Q: The target is a beta-lactamase from Campylobacter concisus, possibly a single domain of it: MLQPSELVSRAKEYEKASKLYFKACKLDFADACNNLASLYDDALGVEKDDEVAFRYYNKACRLDSASGCKHLAYFYYHGIGTKKDKKLSKKELNKACKLGLKEACEIVRDFH

The starting binder is a nanobody, numbered sequentially along its chain: QVQLVESGGGVVQPGRSLRLSCAASGSVSSIKLVGWYRQAPGKQRELVASINIIVGSLNYADSVKGRFTISRDNSKNTMYLQMNSLKPEDTAVYYCYAKVSESFSTSPFGGDYYWGQGTQVTVSS

Predicted structure:
């Protein structure tokens, strides 16, 4: 069980990370965009914001992050941070699969 | 694999309270975030409240701040949403939600994310 002071310290570390990922994502580093999206998705060092997470997952996927494409597909599938769209979900999941994310290929086979 | 089962929904008058429960089972040690979303007819599914387990942070939608409290009982792997001062605008299906560590790759689509089946909350005079 973490103490309150340790929880605050961890949150500040994530907040610092978010600022660095923001700068790196502006320079089109795919992993930075993906990591920034995950901070907003997970409420790590920033307030949870599904629309912001969607935008950064989308950018990560456009920059060929397989993880970004998988998360983007999930957001489309459930309408989290965006309008629900199962066709776009499947399209982006296929991209994650082609980028080498094996689990995405398995999910596409069971796509409903 | 994680299974989530909600309970506690119902029909109540404005101003009253309800407590929702969400029992988690399966690979519960991998859960890093839990929370509640809600969806009213014709609307997008929206976040109500969440707990990030890694850093202990709580998040609430502005519309529920001061009225709703999210909590969990680790000994029972159960999360709660205490909903006080309920308004007609709170009428929705409430979904329990869990996000697991990305290292789990074997789940069906939604494998990093798990949802309960939802429980209806209706606030009406």
């Amino acid at each position: 069980m973490l103490q309150p002071s340790e929880l605050v310290s961890r949150a500040k570390e994530y907040e610092k990370a978010s600022k660095l990922y923001f700068k790196a994502c502006k320079l089109d580093f795919a992993d930075a965009c993906n990591n920034l999206a995950s901070l907003y998705d997970d409420a790590l060092g920033v307030e949870k914001d599904d629309e912001v997470a969607f935008r950064y997952y989308n950018k990560a996927c456009r920059l060929d992050s397989a993880s970004g494409c998988k998360h983007l597909a999930y957001f489309y599938y459930h309408g989290i941070g965006t309008k629900k769209d199962k066709k776009l979900s499947k399209k982006e999941l296929n991209k994650a699969c082609k980028l080498g994310l094996k689990e995405a290929c398995e999910i596409v086979r069971d796509f409903h | 694999q994680v299974q989530l089962v909600e309970s506690g929904g119902g029909v109540v008058q404005p101003g009253r309270s309800l407590r929702l429960s969400c029992a988690a089972s399966g690979s519960v040690s991998s859960i890093k975030l839990v929370g509640w979303y809600r969806q009213a007819p014709g609307k997008q599914r929206e976040l109500v409240a969440s707990i990030n387990i890694i850093v202990g942070s709580l998040n609430y939608a502005d519309s529920v701040k001061g009225r709703f409290t999210i909590s969990r009982d680790n000994s029972k792997n159960t999360m709660y949403l205490q909903m006080n001062s309920l308004k007609p605008e709170d009428t929705a299906v409430y979904y329990c939600y869990a996000k697991v560590s990305e290292s789990f790759s074997t789940s069906p689509f939604g494998g990093d994310y798990y949802w309960g089946q939802g429980t209806q909350v209706t606030v009406s005079s």

A: All structures and binding outcomes here are computed predictions, with no experiments behind them.

Q: Is binding preserved with G111M, in the binder's CDR3 loop?

A: Yes, predicted binding is essentially unchanged. Glycine has no steady contact, and methionine only grazes target K70, H71 and Y74, while binder L33 loses its packing on target D42. The starting design remains the current lead.

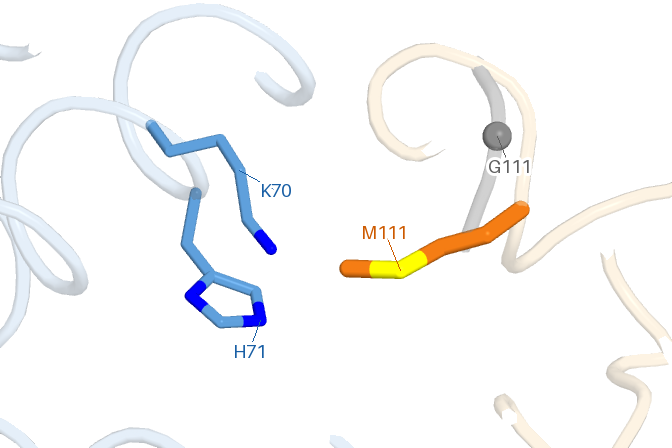
G111M beside target K70 and H71, with the old side chain gray, the new one orange and target residues blue. Only one of the repeated predictions is pictured each time, with dashes for its possible hydrogen bonds; the text goes by what most predictions agree on, which may be fewer bonds.

Q: Could L33Y in CDR1, with S105T in CDR3, cost the binder some grip?

A: Yes, the predicted grip loosens. Binder L33 rests against target D42, while S105 has no stable partner. The variant cannot be placed with confidence, so crowding by the larger tyrosine is only a guess.

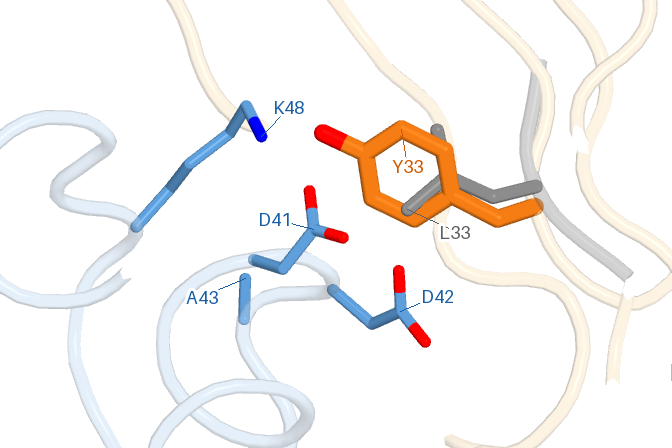
L33Y with target D41, D42, A43 and K48.

Q: Should I54D and N59Q, both in CDR2, bind worse than the current lead?

A: No, they should bind about the same, and are not kept. Glutamine retains asparagine's hydrogen bond to the backbone of target K48 and adds packing on target E47. Binder position 54 only skims the target with either residue, which may explain why a charge is tolerated.

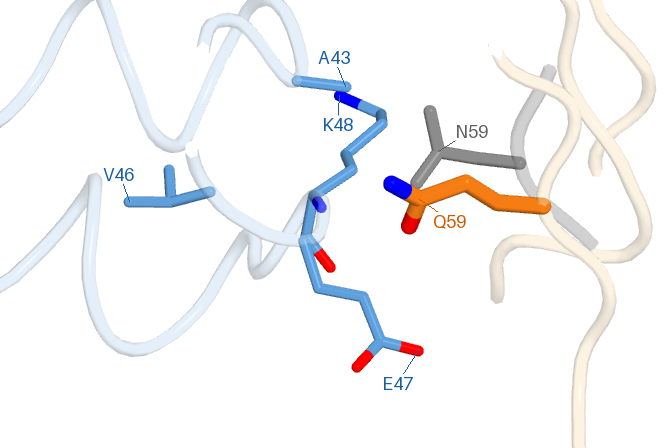
N59Q with target A43, V46, E47 and K48.

Q: Does binding hold up with F109K in CDR3?

A: It holds and improves in the prediction, making this the current lead. Phenylalanine lies against target A73, Y74, Y77, L93 and I107, whereas lysine keeps only Y77. Binder E102 gains a salt bridge to target K70, but binder Q44 and W115 lose hydrogen bonds. The loop may settle differently, though the contacts alone do not explain the gain.

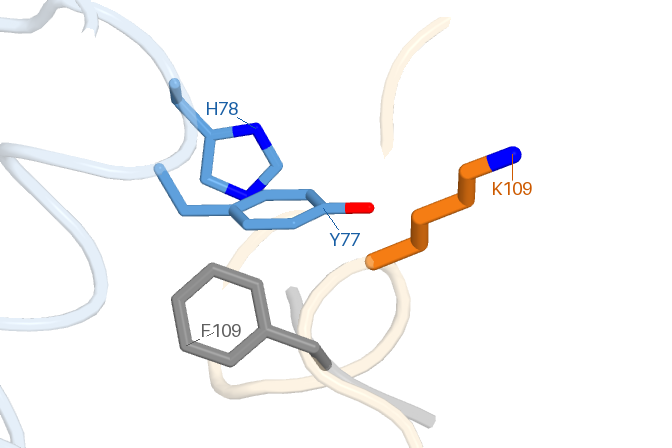
F109K near target Y77 and H78, with the old binder laid onto the new pose.

Q: Might Y97P and G111T, both in CDR3, weaken the hold?

A: Yes, the predicted hold is far weaker. Binder Y97 and G111 only brush target K48 and Y74, respectively, and the variant has no reliable placement. Proline could disturb the strand entering the loop, or threonine could restrict a flexible spot, but this round cannot separate them.

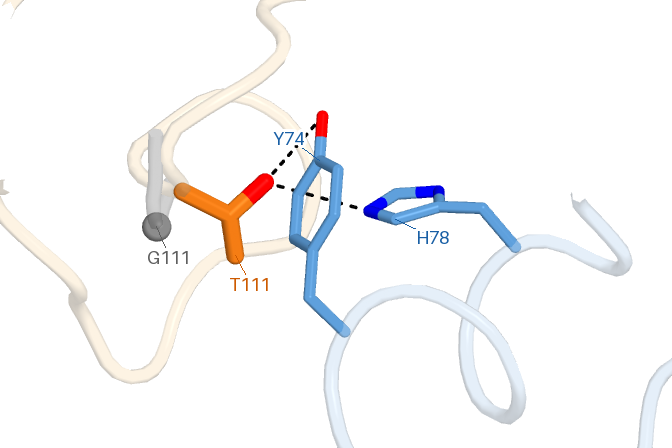
G111T with target Y74 and H78.

Q: Should we expect worse binding from P108I and D112E in CDR3?

A: No, predicted binding is far better, and both substitutions join F109K in the current lead. Isoleucine keeps proline's contacts with target Y77, I107 and F111 and adds Y74, suiting this hydrophobic patch. Aspartate at 112 hardly reaches the target, while the longer glutamate forms a salt bridge with target K70 and a hydrogen bond with H71. Either substitution, or both, could be responsible.

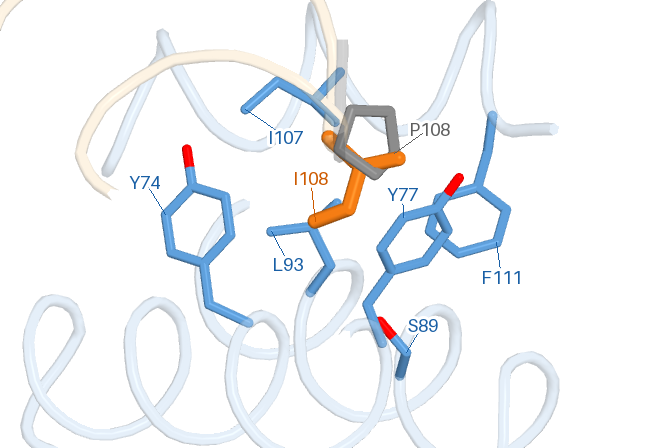
P108I among target Y74, Y77, S89, L93, I107 and F111.

Q: Is binding maintained with V55I in CDR2?

A: Yes, it is predicted to stay about level, so the current lead stands. Both side chains sit against target Y14 and L44, and isoleucine trades target R10 for A11. One branched hydrophobic residue seems to serve as well as the other.

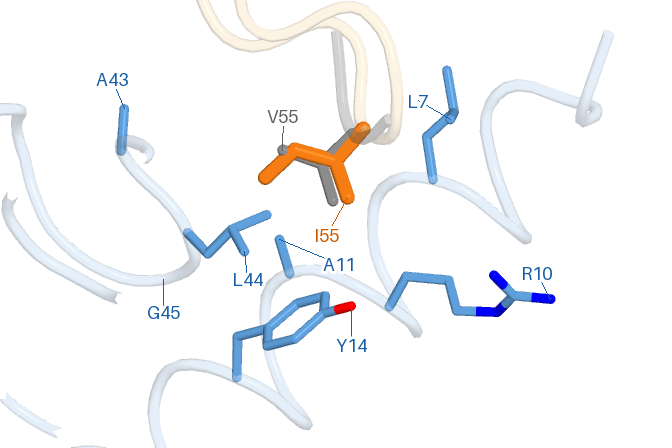
V55I with target L7, R10, A11, Y14, A43, L44 and G45.

Q: Could K32R in CDR1, together with G111M, loosen the grip?

A: Yes, the modelled grip is far looser. Arginine keeps lysine's salt bridge to target D42. Methionine presses against target K70 and Y74, and binder E112 loses its bridge to K70. That suggests interference from methionine, although the pair leaves the blame open.

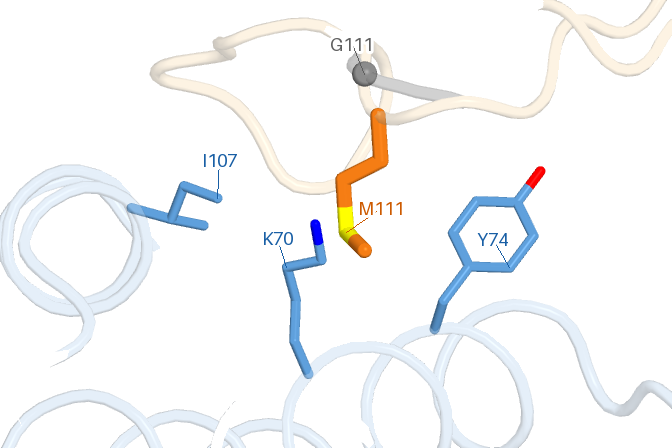
G111M with target K70, Y74 and I107.

Q: Should S105G with G111M bind worse than the current lead?

A: Yes, far worse by prediction. The backbone hydrogen bond from binder position 105 to target E103 disappears. Methionine lies against target K70, Y74 and I107, and binder E102 no longer pairs with K70. Either substitution might be unsettling the loop.

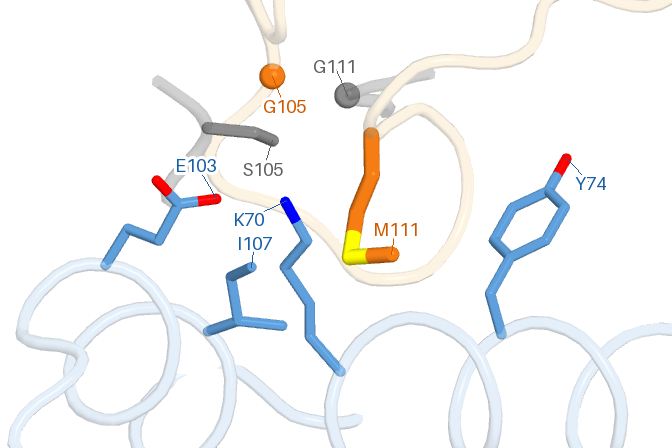
G111M and S105G with target K70, Y74, E103 and I107.

Q: Is binding preserved when E112D alone restores the original aspartate?

A: No, predicted binding is greatly reduced. Glutamate's salt bridge to target K70 and hydrogen bond to H71 give way to glancing contact, and binder E102 also loses K70. The charge is unchanged, so reach is the likely issue: aspartate is one carbon shorter.

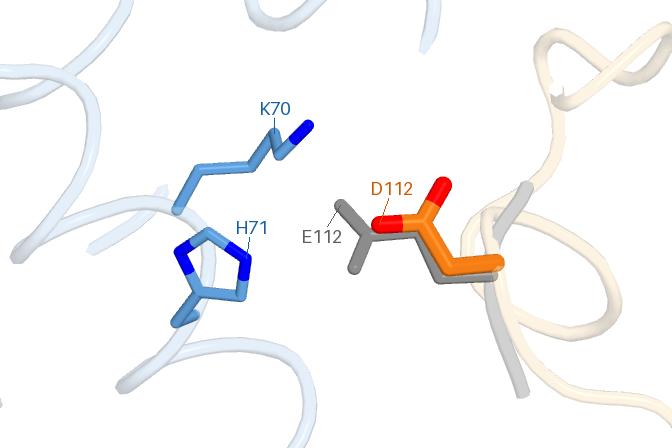
E112D with target K70 and H71.

Q: Could T106F and Y113I, in CDR3, cost some grip?

A: Yes, the predicted loss is large. Binder Y113 hydrogen-bonds to target D41 and nestles against D41, H71, Y74, F75, H78 and I80. Isoleucine, lacking both ring and hydroxyl, keeps only Y74. Phenylalanine at 106 also gives up threonine's packing on target E106. Losing the tyrosine looks more serious, but that is an inference.

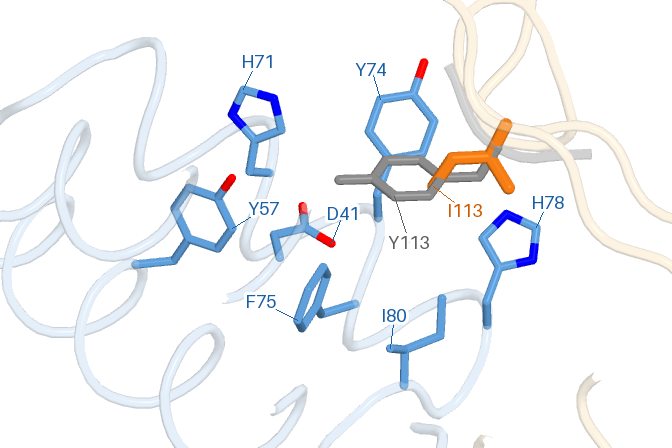
Y113I with target D41, Y57, H71, Y74, F75, H78 and I80.

Q: Should G111M by itself bind worse than the current lead?

A: Yes, it should bind far worse. Where glycine just brushes target Y74, methionine packs against K70, Y74 and I107. Meanwhile binder L33 loses packing on target D42, K99 on target D41, and S105 its bond to target E103. The same substitution is neutral in the starting design, so the remodelled loop apparently has less room for it.

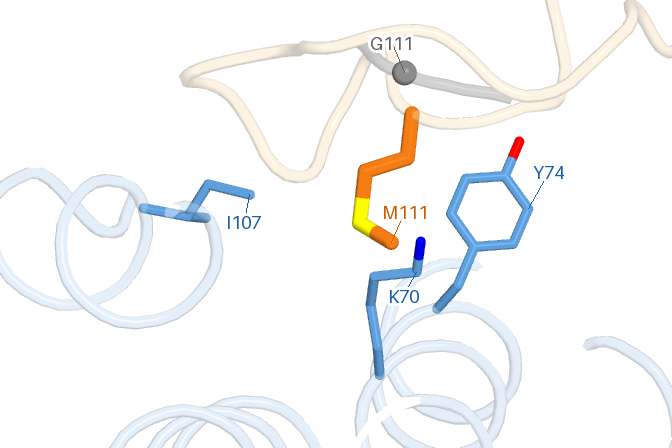
G111M beside target K70, Y74 and I107.

Q: Does binding survive L33N combined with G111M?

A: It is greatly reduced in the prediction. Asparagine replaces leucine's packing on target D42 and K48 with a hydrogen bond to the D42 backbone. Methionine makes only faint contacts, including target H71 and Y74. Since G111M is costly alone, asparagine's own effect is unclear.

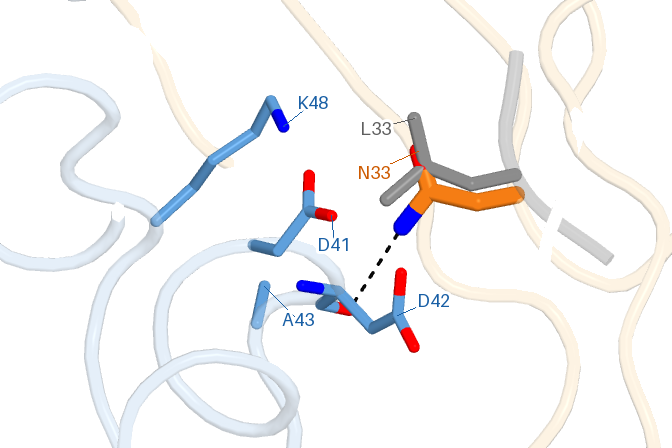
L33N with target D41, D42, A43 and K48.

Q: Might G111M plus E112D weaken the hold?

A: Yes, the computed hold is far weaker, as with each alone. Methionine again lies on target K70, Y74 and I107, while aspartate loses glutamate's bonds to K70 and H71. The added hydrophobic contact does not appear to replace those polar links.

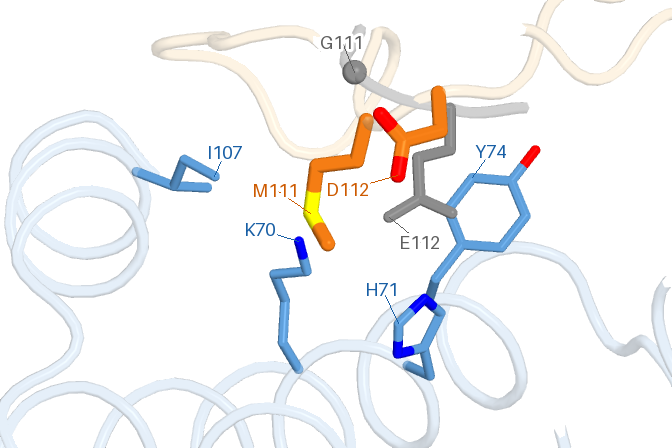
E112D and G111M with target K70, H71, Y74 and I107.

Q: Should S57T, in CDR2, bind worse than the current lead?

A: No, it should bind about equally, and serine stays. Serine hydrogen-bonds to the backbone of target A43, which threonine merely grazes. That bond seems dispensable.

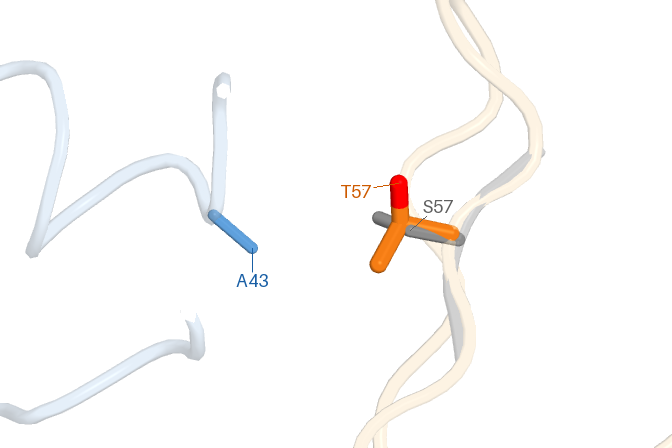
S57T beside target A43.

Q: Is binding retained with Y97F and S107A in CDR3?

A: No, predicted binding falls sharply. Each substitution removes a hydroxyl from a residue with only light contact, binder 97 near target K48 and binder 107 near target I107. Binder K99 also loses packing on target D41 and D42. The hydroxyls may support the loop's shape, but their direct contacts do not explain so large a drop.

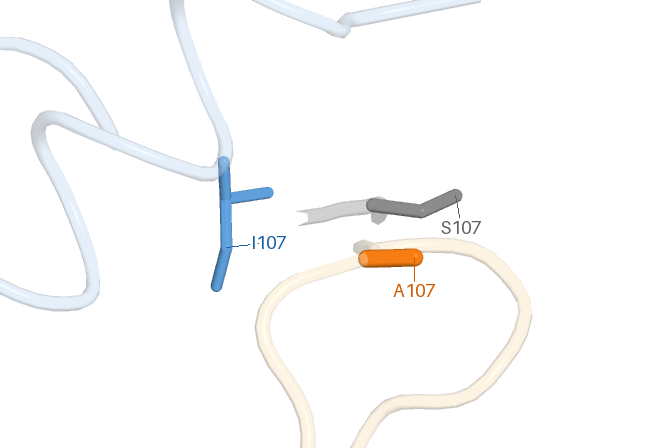
S107A beside target I107.

Q: Could K99R and S105G, both in CDR3, cost any grip?

A: No, the predicted grip stays as before, and the current lead is unchanged. Arginine keeps lysine's salt bridges to target D41 and D42, so either positive side chain seems suitable. Glycine loses the backbone bond to target E103, but binder S103 gains a hydrogen bond to that residue, perhaps compensating.

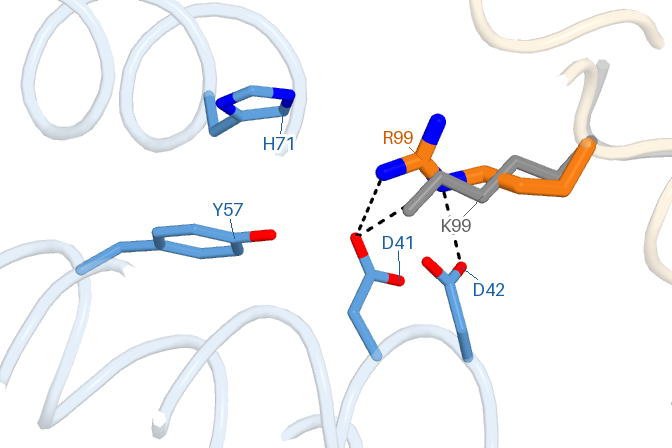
K99R with target D41, D42, Y57 and H71.

Q: Should N52S in CDR2, with I108P in CDR3, bind worse than the current lead?

A: Yes, it should bind worse. The shorter serine loses asparagine's hydrogen bond to the backbone of target D42. Proline keeps target Y77, I107 and F111 but lets go of Y74. Both losses are plausible causes, and neither is isolated.

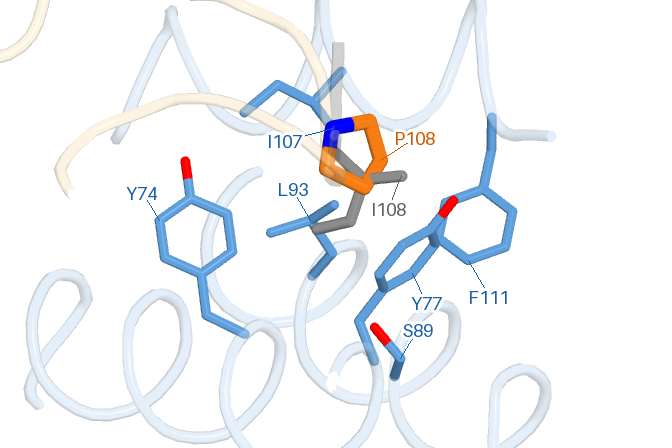
I108P among target Y74, Y77, S89, L93, I107 and F111.

Q: Which design is best overall?

A: The one carrying P108I, F109K and D112E, which has a confidently modelled interface and is predicted to bind far better than the start: QVQLVESGGGVVQPGRSLRLSCAASGSVSSIKLVGWYRQAPGKQRELVASINIIVGSLNYADSVKGRFTISRDNSKNTMYLQMNSLKPEDTAVYYCYAKVSESFSTSIKGGEYYWGQGTQVTVSS

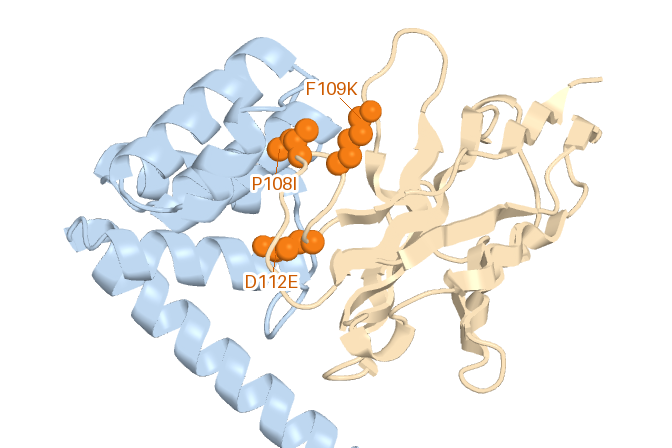
The whole final complex, with the target pale blue, the binder pale orange and side chains that differ from the start as orange spheres.

Q: What does this target want from a binder?

A: The predictions favor a CDR3 that combines well-placed charges with hydrophobic packing. The clearest preference is glutamate at binder 112, long enough to reach target K70 and H71. Lysine is favored over phenylalanine at binder 109, for uncertain reasons.

The acidic target pair D41 and D42 is met by positive side chains at binder 32 and 99. Tyrosine at binder 113 links D41 to the aromatic surface around target Y74 and F75, and isoleucine at binder 108 covers target Y74, Y77, I107 and F111, though neither is tested alone. In CDR2, binder 55 accepts valine or isoleucine against target Y14 and L44, and positions 54, 57 and 59 tolerate the substitutions tried.

In the improved loop, the predictions argue against shortening E112 or replacing G111 with methionine, despite the contacts it adds. More tentatively, from paired substitutions, they favor keeping binder L33, N52, Y97, T106 and S107.